Mutations in a minibinder against an Lrp/AsnC family transcriptional regulator

The target is an Lrp/AsnC family transcriptional regulator from Pseudomonadota.

Target sequence: MDDLDRKLIAQLRLDGRMPVAMLAAKLDVSRGTIQKRLDKLINSNAIRGFTVRTREEIDTNILRAMMNIKTSGKKPAAIIKALNGLPEVVALYTTNGVWDYVAELRAETLADFDRVLREVRSIDGVATTETSLLLGSV

Starting binder sequence: SGPYEPYLKLFRAAIAEQRRKGVPVSAALLRAMRTFRDDPDQANAAFHEFLRIRRELNKTHRVTLIMTFEGDSPVADVLVEIDPKPGAHQ

This is the structural model for those sequences.
């Protein structure tokens, strides 16, 4: 990852739909250079995907939560794989202290949310969880 | 019923905090709680109506709603606090 790659990613964080021609102009390189770097970043999984940011009003039917996860010393790769396999887990972080992971959850219904609580607790190696439903921003 | 009881606890805590702080409790909020309690087919929609009402109140008040579940327990800790925003309605 060089300086051009970092600048390219920074521009795409601001506008993921920015045309290659504009990226080339902003970064003072050729369109061919931008396309080659973008392909390399995507193929290497340095860019894992693109998404949309919406206002809360548009996402009114989505339940959001943060889940703290403590594991009992089983292989972390298998646990991480199982957690990332749940569609409702939209982000997964390691943490310090008492908890080993924090997961960001999104679910459409209370039933889906309750099911995810059970499914995470059923993963071999997960000892305890503590989940806080995000009921709005402050 | 059982698995949804923590959410009813949140409804009741929100109503109690609004009354304690002198914030009017709307007919819509009371209807949402009754719908959530009494009509399982509408419980999810009623809960989202609760969240909409909270978003409206958050225009003039700092609304803190916390529900915390241990494991997959049907019991949750609930905290509700409502305070006026600086420079907003008192």
């Amino acid at each position: 990852m060089d300086d051009l790659d970092r600048k390219l990613i920074a521009q795409l964080r601001l506008d993921g739909r920015m045309p290659v021609a504009m990226l080339a102009a902003k970064l003072d390189v050729s369109r061919g250079t931008i396309q080659k770097r973008l392909d390399k970043l995507i193929n290497s999984n340095a860019i894992r995907g693109f998404t949309v940011r919406t206002r809360e009003e548009i996402d009114t039917n989505i339940l959001r939560a943060m889940m703290n996860i403590k594991t009992s010393g089983k292989k972390p790769a298998a646990i991480i794989k199982a957690l990332n396999g749940l569609p409702e887990v939209v982000a997964l972080y390691t943490t310090n202290g008492v908890w080993d992971y924090v997961a960001e959850l999104r679910a459409e219904t209370l039933a889906d949310f309750d099911r995810v609580l059970r499914e995470v607790r059923s993963i071999d190696g997960v000892a305890t969880t503590e989940t806080s439903l995000l009921l709005g921003s402050v | 019923s059982g698995p949804y009881e923590p959410y009813l606890k949140l409804f009741r805590a929100a109503i109690a905090e609004q009354r304690r702080k002198g914030v009017p409790v709307s007919a819509a909020l009371l209807r949402a709680m009754r719908t959530f309690r009494d009509d399982p087919d509408q419980a999810n929609a009623a809960f989202h109506e609760f969240l909409r009402i909270r978003r409206e109140l958050n225009k003039t008040h700092r609304v803190t709603l916390i529900m915390t579940f241990e494991g997959d327990s049907p019991v949750a800790d609930v905290l509700v606090e409502i305070d006026p925003k600086p420079g907003a309605h008192q």

All structures and outcomes here are computed predictions of the binding interface, not measurements.

1. The variant p.Leu65Ala + p.Glu70Met alters the first strand of the starting binder, where Leu65 rests against target Leu135 and Glu70 grazes target Thr129. The pair is predicted to be unfavorable to binding and is set aside. The variant has no reliably modelled position on the target. Shortening Leu65 plausibly removes a useful nonpolar contact, though Met70 may share responsibility.

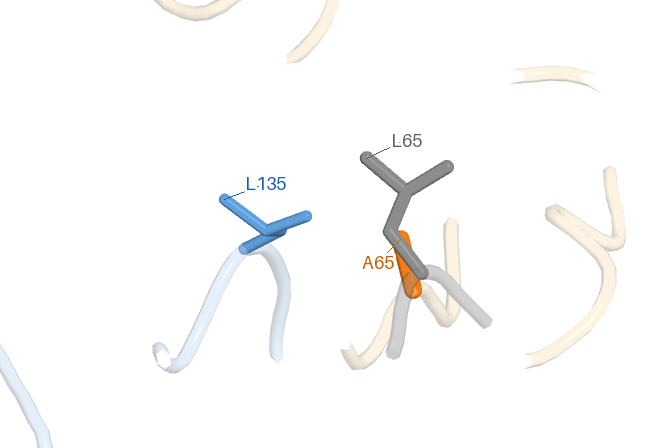
The p.Leu65Ala site beside target Leu135, with the old side chain gray, the new one orange and the target blue. Each close-up shows one of several predicted models, with close polar atoms joined by dashes; the text counts only contacts that most of the models share.

2. In p.Asn44Ser + p.Asp72Asn, the original Asn44, in the binder's third helix, touches target Thr109 and hydrogen-bonds to the Leu110 backbone; the loop residue Asp72 lies against target Leu117, Arg118 and Arg121. The pair is expected to raise affinity greatly and becomes the running best. Ser44 keeps the hydrogen bond, while Asn72 meets target Ser122. The binder shifts, and its strand slides by two residues, so that Met67 pairs with target Thr131 instead of Leu133. Binder Tyr7 gains contact with target Phe113 and Asp114. This new seating may explain the gain, but neither mutation is isolated.

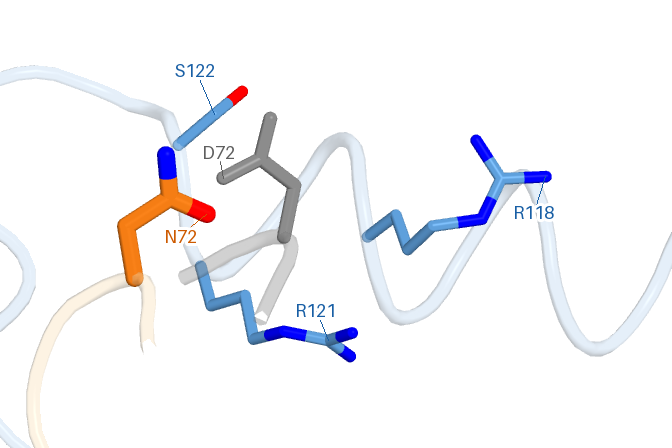
The p.Asp72Asn site near target Arg118, Arg121 and Ser122, with the old binder laid onto the new pose.

3. The variant p.His48Phe + p.Met67Leu replaces a third-helix histidine that touches target Asn61 and Leu63 and hydrogen-bonds to the Asn61 backbone, and a methionine paired with target Thr131. In silico, affinity is on par with the running best, which stands. Phe48 gives up the hydrogen bond but adds contact with target Ile62, perhaps an even trade. Leu67 preserves the strand pairing, which uses only backbone atoms.

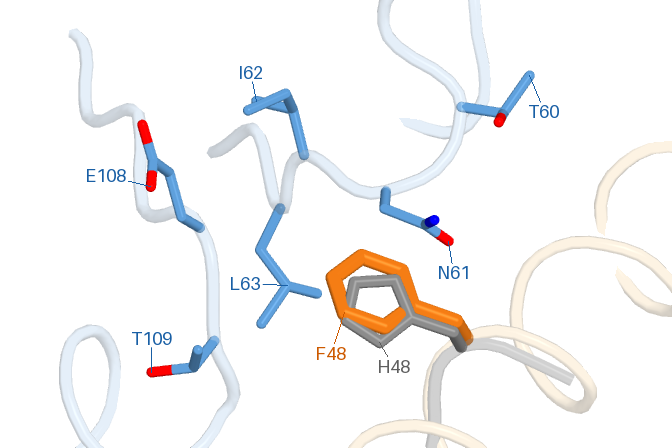
The p.His48Phe site with target Thr60 to Leu63, Glu108 and Thr109.

4. Next comes p.Met33Glu + p.Arg54Met + p.Met67Leu. Met33, in the binder's second helix, has no lasting target contact; Arg54, in the third, leans on target Leu135; Met67 pairs with target Thr131. The combination likely favors complex formation, and all three mutations are carried forward. Each new residue keeps its predecessor's role, while binder His48 gains a hydrogen bond to the target's Glu108 backbone and binder Leu65 gains contact with target Leu135. Uncharged methionine may suit Leu135 better than arginine does, but credit cannot be divided.

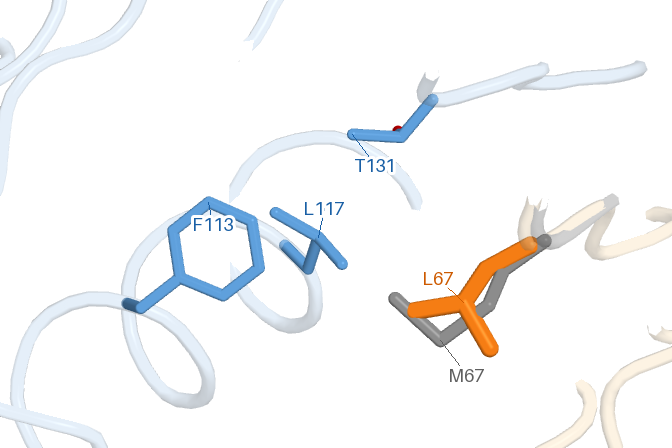
The p.Met67Leu site with target Phe113, Leu117 and Thr131.

5. The variant p.Ser44His + p.His48Leu changes two helix residues that hydrogen-bond to the target backbone, Ser44 at Leu110 and His48 at Asn61 and Glu108. Binding-wise, it is predicted to be unchanged, and it is not adopted. His44 retains its bond and adds contact with target Thr109, whereas Leu48 merely touches target Asn61. The His48 hydrogen bonds appear dispensable, unless His44 compensates.

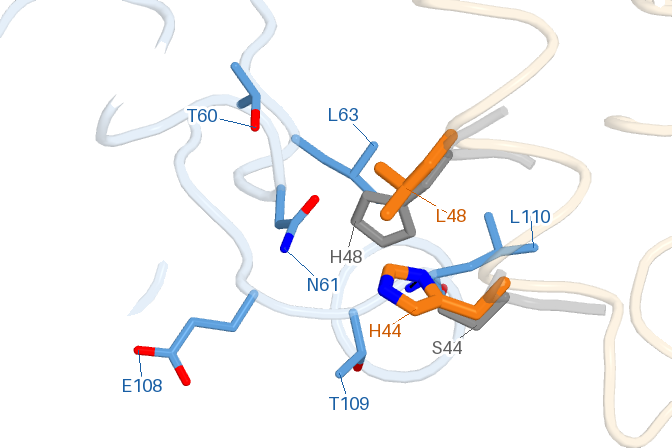
The p.Ser44His and p.His48Leu sites with target Thr60, Asn61, Leu63 and Glu108 to Leu110.

6. In p.Leu65Phe + p.Leu67Ser, both mutations fall on the binder's strand. Leu65 pairs with the backbone of target Leu133 and nestles against Leu133 and Leu135, while Leu67 pairs with target Thr131. The combination seems, by prediction, strongly unfavorable to binding and is dropped. Phe65 still touches both leucines but loses the backbone pairing, and binder Ile66 leaves target Ser132. Ser67 stays paired. The bulky ring may pry the strands apart, and serine may support the strand less well than leucine.

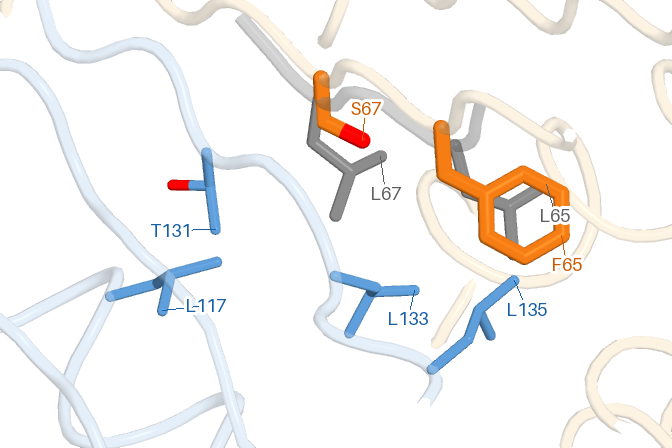
The p.Leu65Phe and p.Leu67Ser sites with target Leu117, Thr131, Leu133 and Leu135.

7. The variant p.Ala43Tyr + p.Phe69His + p.Gly71Val spans helix, strand and loop. Ala43 brushes target Leu110, Phe69 lies against target Arg121 and pairs with Thr129, and Gly71 pairs with target Ala127. The set is expected to lower affinity and is not kept. Tyr43 remains peripheral, His69 adds a hydrogen bond to Arg121, and Val71 adds contact with Ala127. However, binder Asn72 and Ser73 lose their hold on target Ser122 and Arg121. Replacing the flexible glycine may distort this loop, although the mutations are not separated.

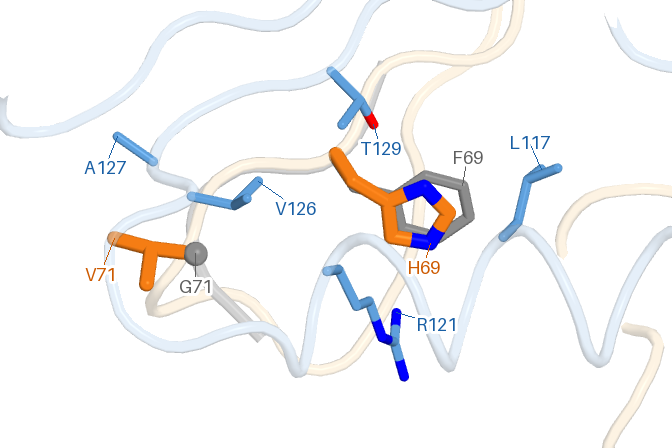
The p.Phe69His and p.Gly71Val sites with target Leu117, Arg121, Val126, Ala127 and Thr129.

8. The variant p.Phe47Glu + p.Arg55Lys alters the third helix. Phe47 sits against target Leu63 and Leu110, and Arg55 touches target Leu135 and hydrogen-bonds to the Ile62 backbone. In silico, affinity declines sharply, and the running best stands. No dependable binding arrangement emerges. A carboxylate between two leucines is the likelier cause, since burying a charge is costly and lysine is a conservative replacement for arginine.

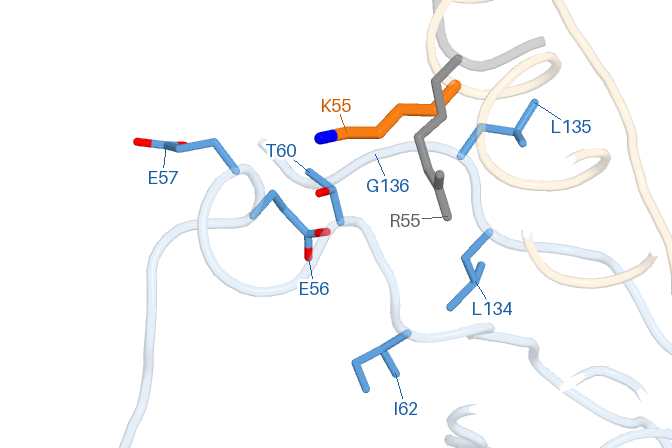
The p.Arg55Lys site with target Glu56, Glu57, Thr60, Ile62 and Leu134 to Gly136, the variant laid onto the earlier design's pose.

9. In p.Phe69Met + p.Asn72Glu, the outgoing residues lie against a target helix, Phe69 at Arg121 and Asn72 at Ser122. The pair likely disfavors complex formation and is set aside. Met69 keeps the Arg121 contact and the strand pairing and also reaches target Leu117, but Glu72 finds no stable partner despite the nearby arginines. Losing the Ser122 contact or the broad phenyl ring could account for the decline.

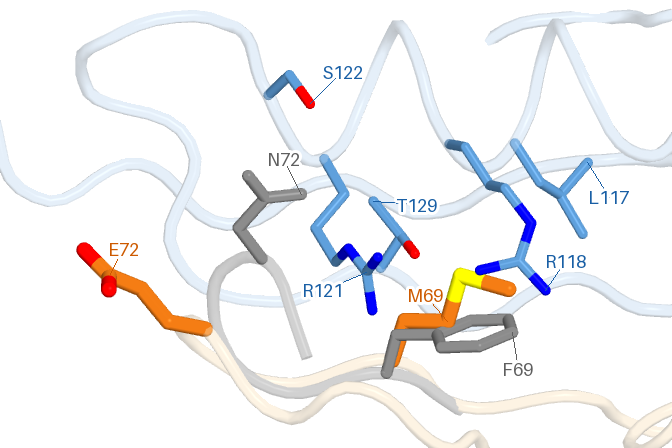
The p.Phe69Met and p.Asn72Glu sites with target Leu117, Arg118, Arg121, Ser122 and Thr129.

10. The variant p.Phe47His + p.Leu65Ser replaces the binder residues that cover target Leu63 and Leu110, and Leu133 and Leu135, respectively. Binding-wise, it is predicted to be severely impaired, and it is discarded. The binder can no longer be placed with confidence. Both replacements are more polar and smaller, so they probably leave these leucines without adequate hydrophobic partners.

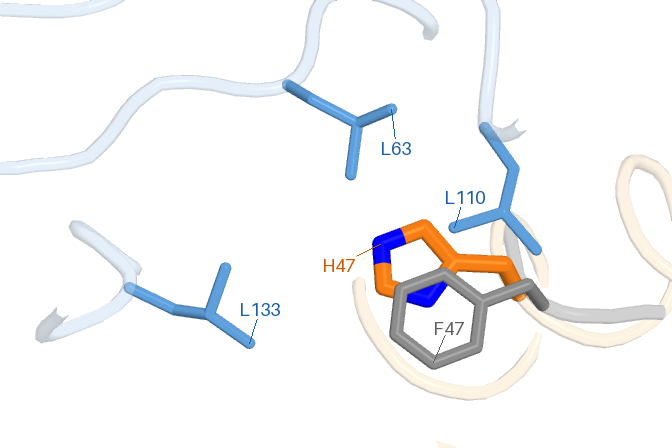
The p.Phe47His site with target Leu63, Leu110 and Leu133.

11. In p.His48Asn + p.Ile66Val, His48 starts out hydrogen-bonded to the backbone of target Asn61 and Glu108, and the strand residue Ile66 lies across target Glu130 and Ser132. The pair seems inconsequential for predicted binding and is not carried forward. Asn48 touches Asn61 without either bond, while binder Leu51 picks up contact with target Leu63. Val66 keeps the isoleucine's contacts, as befits a similar β-branched residue.

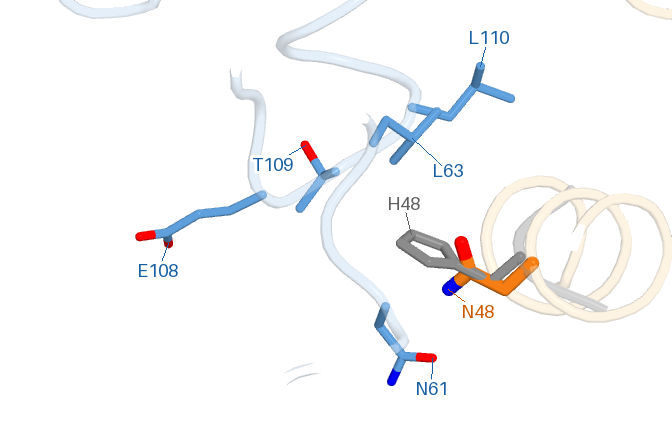
The p.His48Asn site with target Asn61, Leu63 and Glu108 to Leu110.

12. The variant p.Ser44Asn + p.His48Gln revisits the helix residues bonded to the target backbone at Leu110, Asn61 and Glu108. It is expected to leave affinity intact, and the running best stands. Asn44 keeps the Leu110 bond and touches target Thr109 and Leu110; Gln48 keeps the Asn61 bond. Since the original asparagine returns without evident cost, Asn72 may have mattered more in variant 2, though this is indirect evidence.

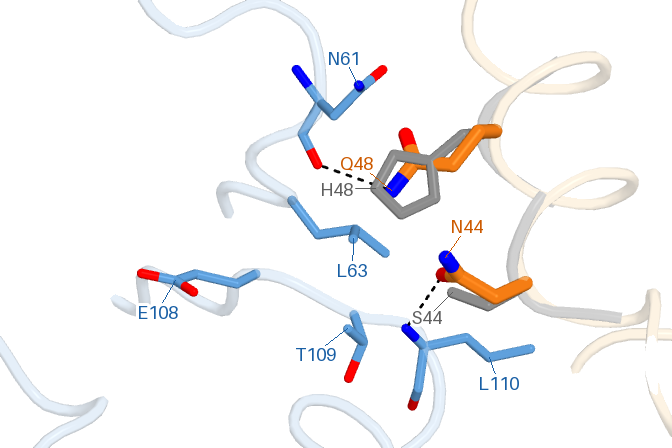
The p.Ser44Asn and p.His48Gln sites with target Asn61, Leu63 and Glu108 to Leu110.

13. In p.Tyr7Arg + p.Glu70Asn, the first-helix Tyr7 covers target Leu110, Phe113, Asp114 and Leu117 and hydrogen-bonds to Asp114, while Glu70 touches and hydrogen-bonds to target Thr128. In silico, affinity declines relative to the running best, which is retained. Asn70 keeps its bond. Arg7 forms a salt bridge with Asp114 but leaves Phe113 and Leu117. Binder Tyr4 also loses its contacts, and binder Glu5 comes near the like-charged Asp114. The salt bridge apparently cannot repay the lost aromatic packing.

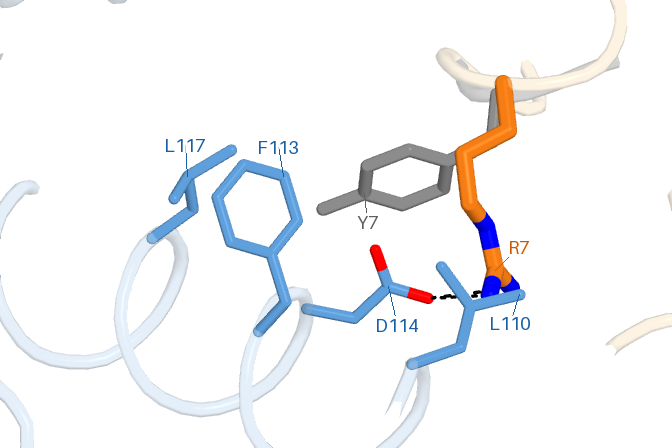
The p.Tyr7Arg site with target Leu110, Phe113, Asp114 and Leu117.

14. The variant p.Arg55Ile + p.Glu70Thr replaces Arg55, which touches target Leu135 and bonds to the Ile62 backbone, and Glu70, which bonds to target Thr128. It likely leaves complex formation unaffected and is not adopted. Ile55 maintains the Leu135 contact, and Thr70 only skims target Ala127 and Thr128. Both hydrogen bonds vanish, so they probably contribute little. This also points toward Glu47 in variant 8 and Arg7 in variant 13 as the main liabilities.

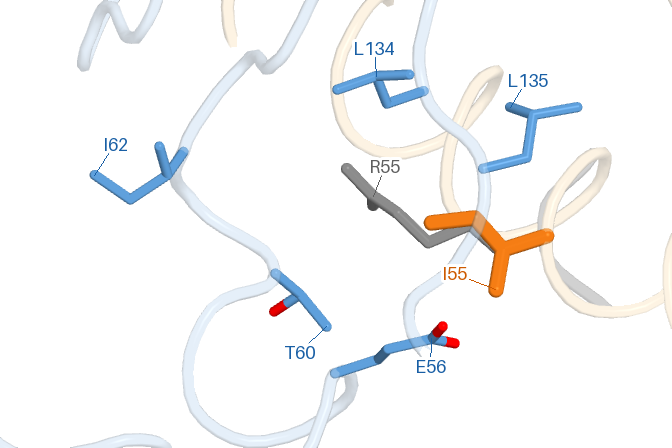
The p.Arg55Ile site with target Glu56, Thr60, Ile62, Leu134 and Leu135.

15. In p.Phe47Ile + p.Leu67Ser, Phe47 initially bridges target Leu63 and Leu110, and Leu67 pairs with target Thr131. Binding-wise, the variant is predicted to be greatly impaired, and it is dropped. Ile47 touches only Leu63. Ser67 remains paired, but binder Leu65 loses both pairing and packing with target Leu133. Isoleucine may be too short for the span. Serine may also loosen the strand, since the same pairing fails in variant 6, which shares Ser67.

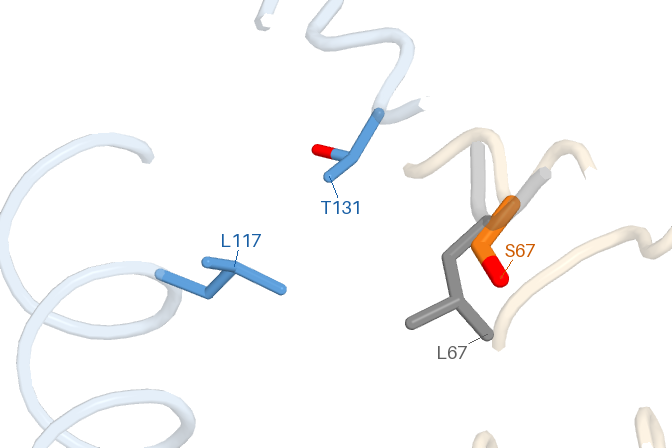
The p.Leu67Ser site with target Leu117 and Thr131.

16. The variant p.Ala43Thr + p.Met54Phe changes third-helix residues that lie at the fringe of target Leu110 and against target Leu135, respectively. The pair seems inconsequential for modelled binding, and the running best stands. Thr43 stays marginal, and Phe54 keeps the Leu135 contact, suggesting that either nonpolar side chain serves at position 54.

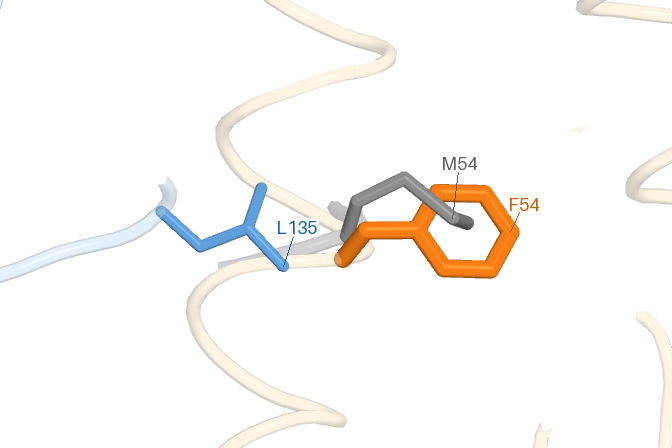
The p.Met54Phe site beside target Leu135.

17. In p.Ser44Val + p.Leu65Asn, Ser44 begins hydrogen-bonded to the target's Leu110 backbone, and Leu65 against target Leu133 and Leu135. The pair is expected to lower affinity and is not kept. Val44 cannot form the side-chain hydrogen bond, and binder His48 loses its bonds too. Asn65 holds on to Leu133 but leaves Leu135. Both a polar anchor and hydrophobic cover are lost, and either could matter.

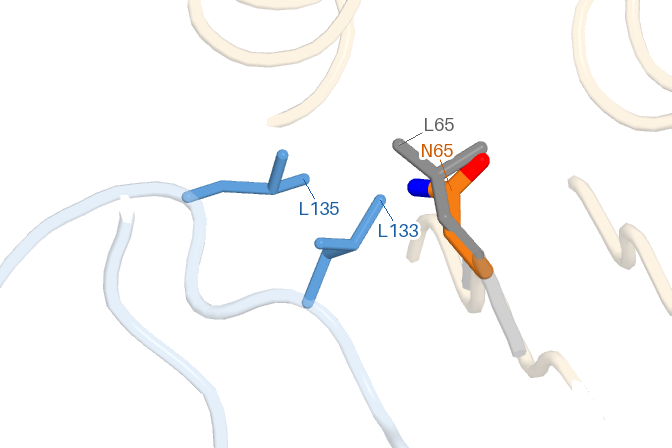
The p.Leu65Asn site with target Leu133 and Leu135.

The best design overall is variant 4, carrying p.Met33Glu + p.Asn44Ser + p.Arg54Met + p.Met67Leu + p.Asp72Asn. It is predicted to bind far better than the starting binder, with a confidently modelled interface.

Final binder sequence: SGPYEPYLKLFRAAIAEQRRKGVPVSAALLRAERTFRDDPDQASAAFHEFLRIMRELNKTHRVTLILTFEGNSPVADVLVEIDPKPGAHQ

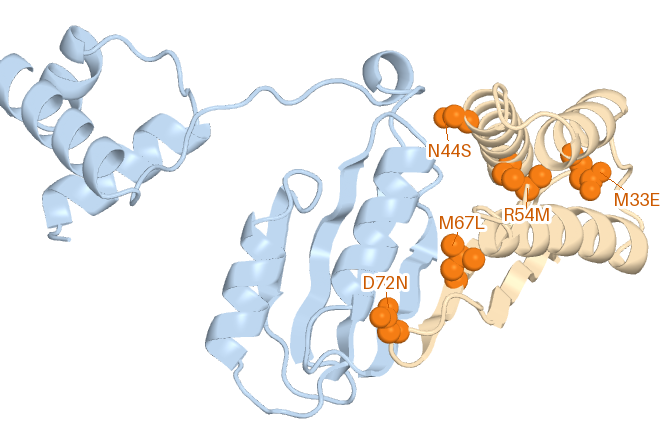
The final complex, with the target pale blue, the binder pale orange and the side chains that differ from the start as orange spheres.

The predictions favor a binder that pairs along the target's strand and covers the neighboring hydrophobic surface. Binder residues 65, 67, 69 and 71 pair with target Leu133, Thr131, Thr129 and Ala127. The favored side chains are leucine at 65 against target Leu133 and Leu135, phenylalanine at 47 across target Leu63 and Leu110, and tyrosine at 7 along the target helix from Leu110 to Leu117. Leucine or methionine suits position 67, and Phe69, Gly71 and Asn72 are best retained near target Arg121 and Ser122.

Position 44 appears to prefer a side chain able to hydrogen-bond to the target's Leu110 backbone, and position 54 accepts methionine or phenylalanine. Positions 48, 55 and 70 tolerate quite different residues. Because the mutations come in combinations, these preferences are inferences. The predictions argue against polar or smaller residues at 47 and 65, a bulky ring at 65, serine at 67, and trading aromatic packing for a new salt bridge or hydrogen bond.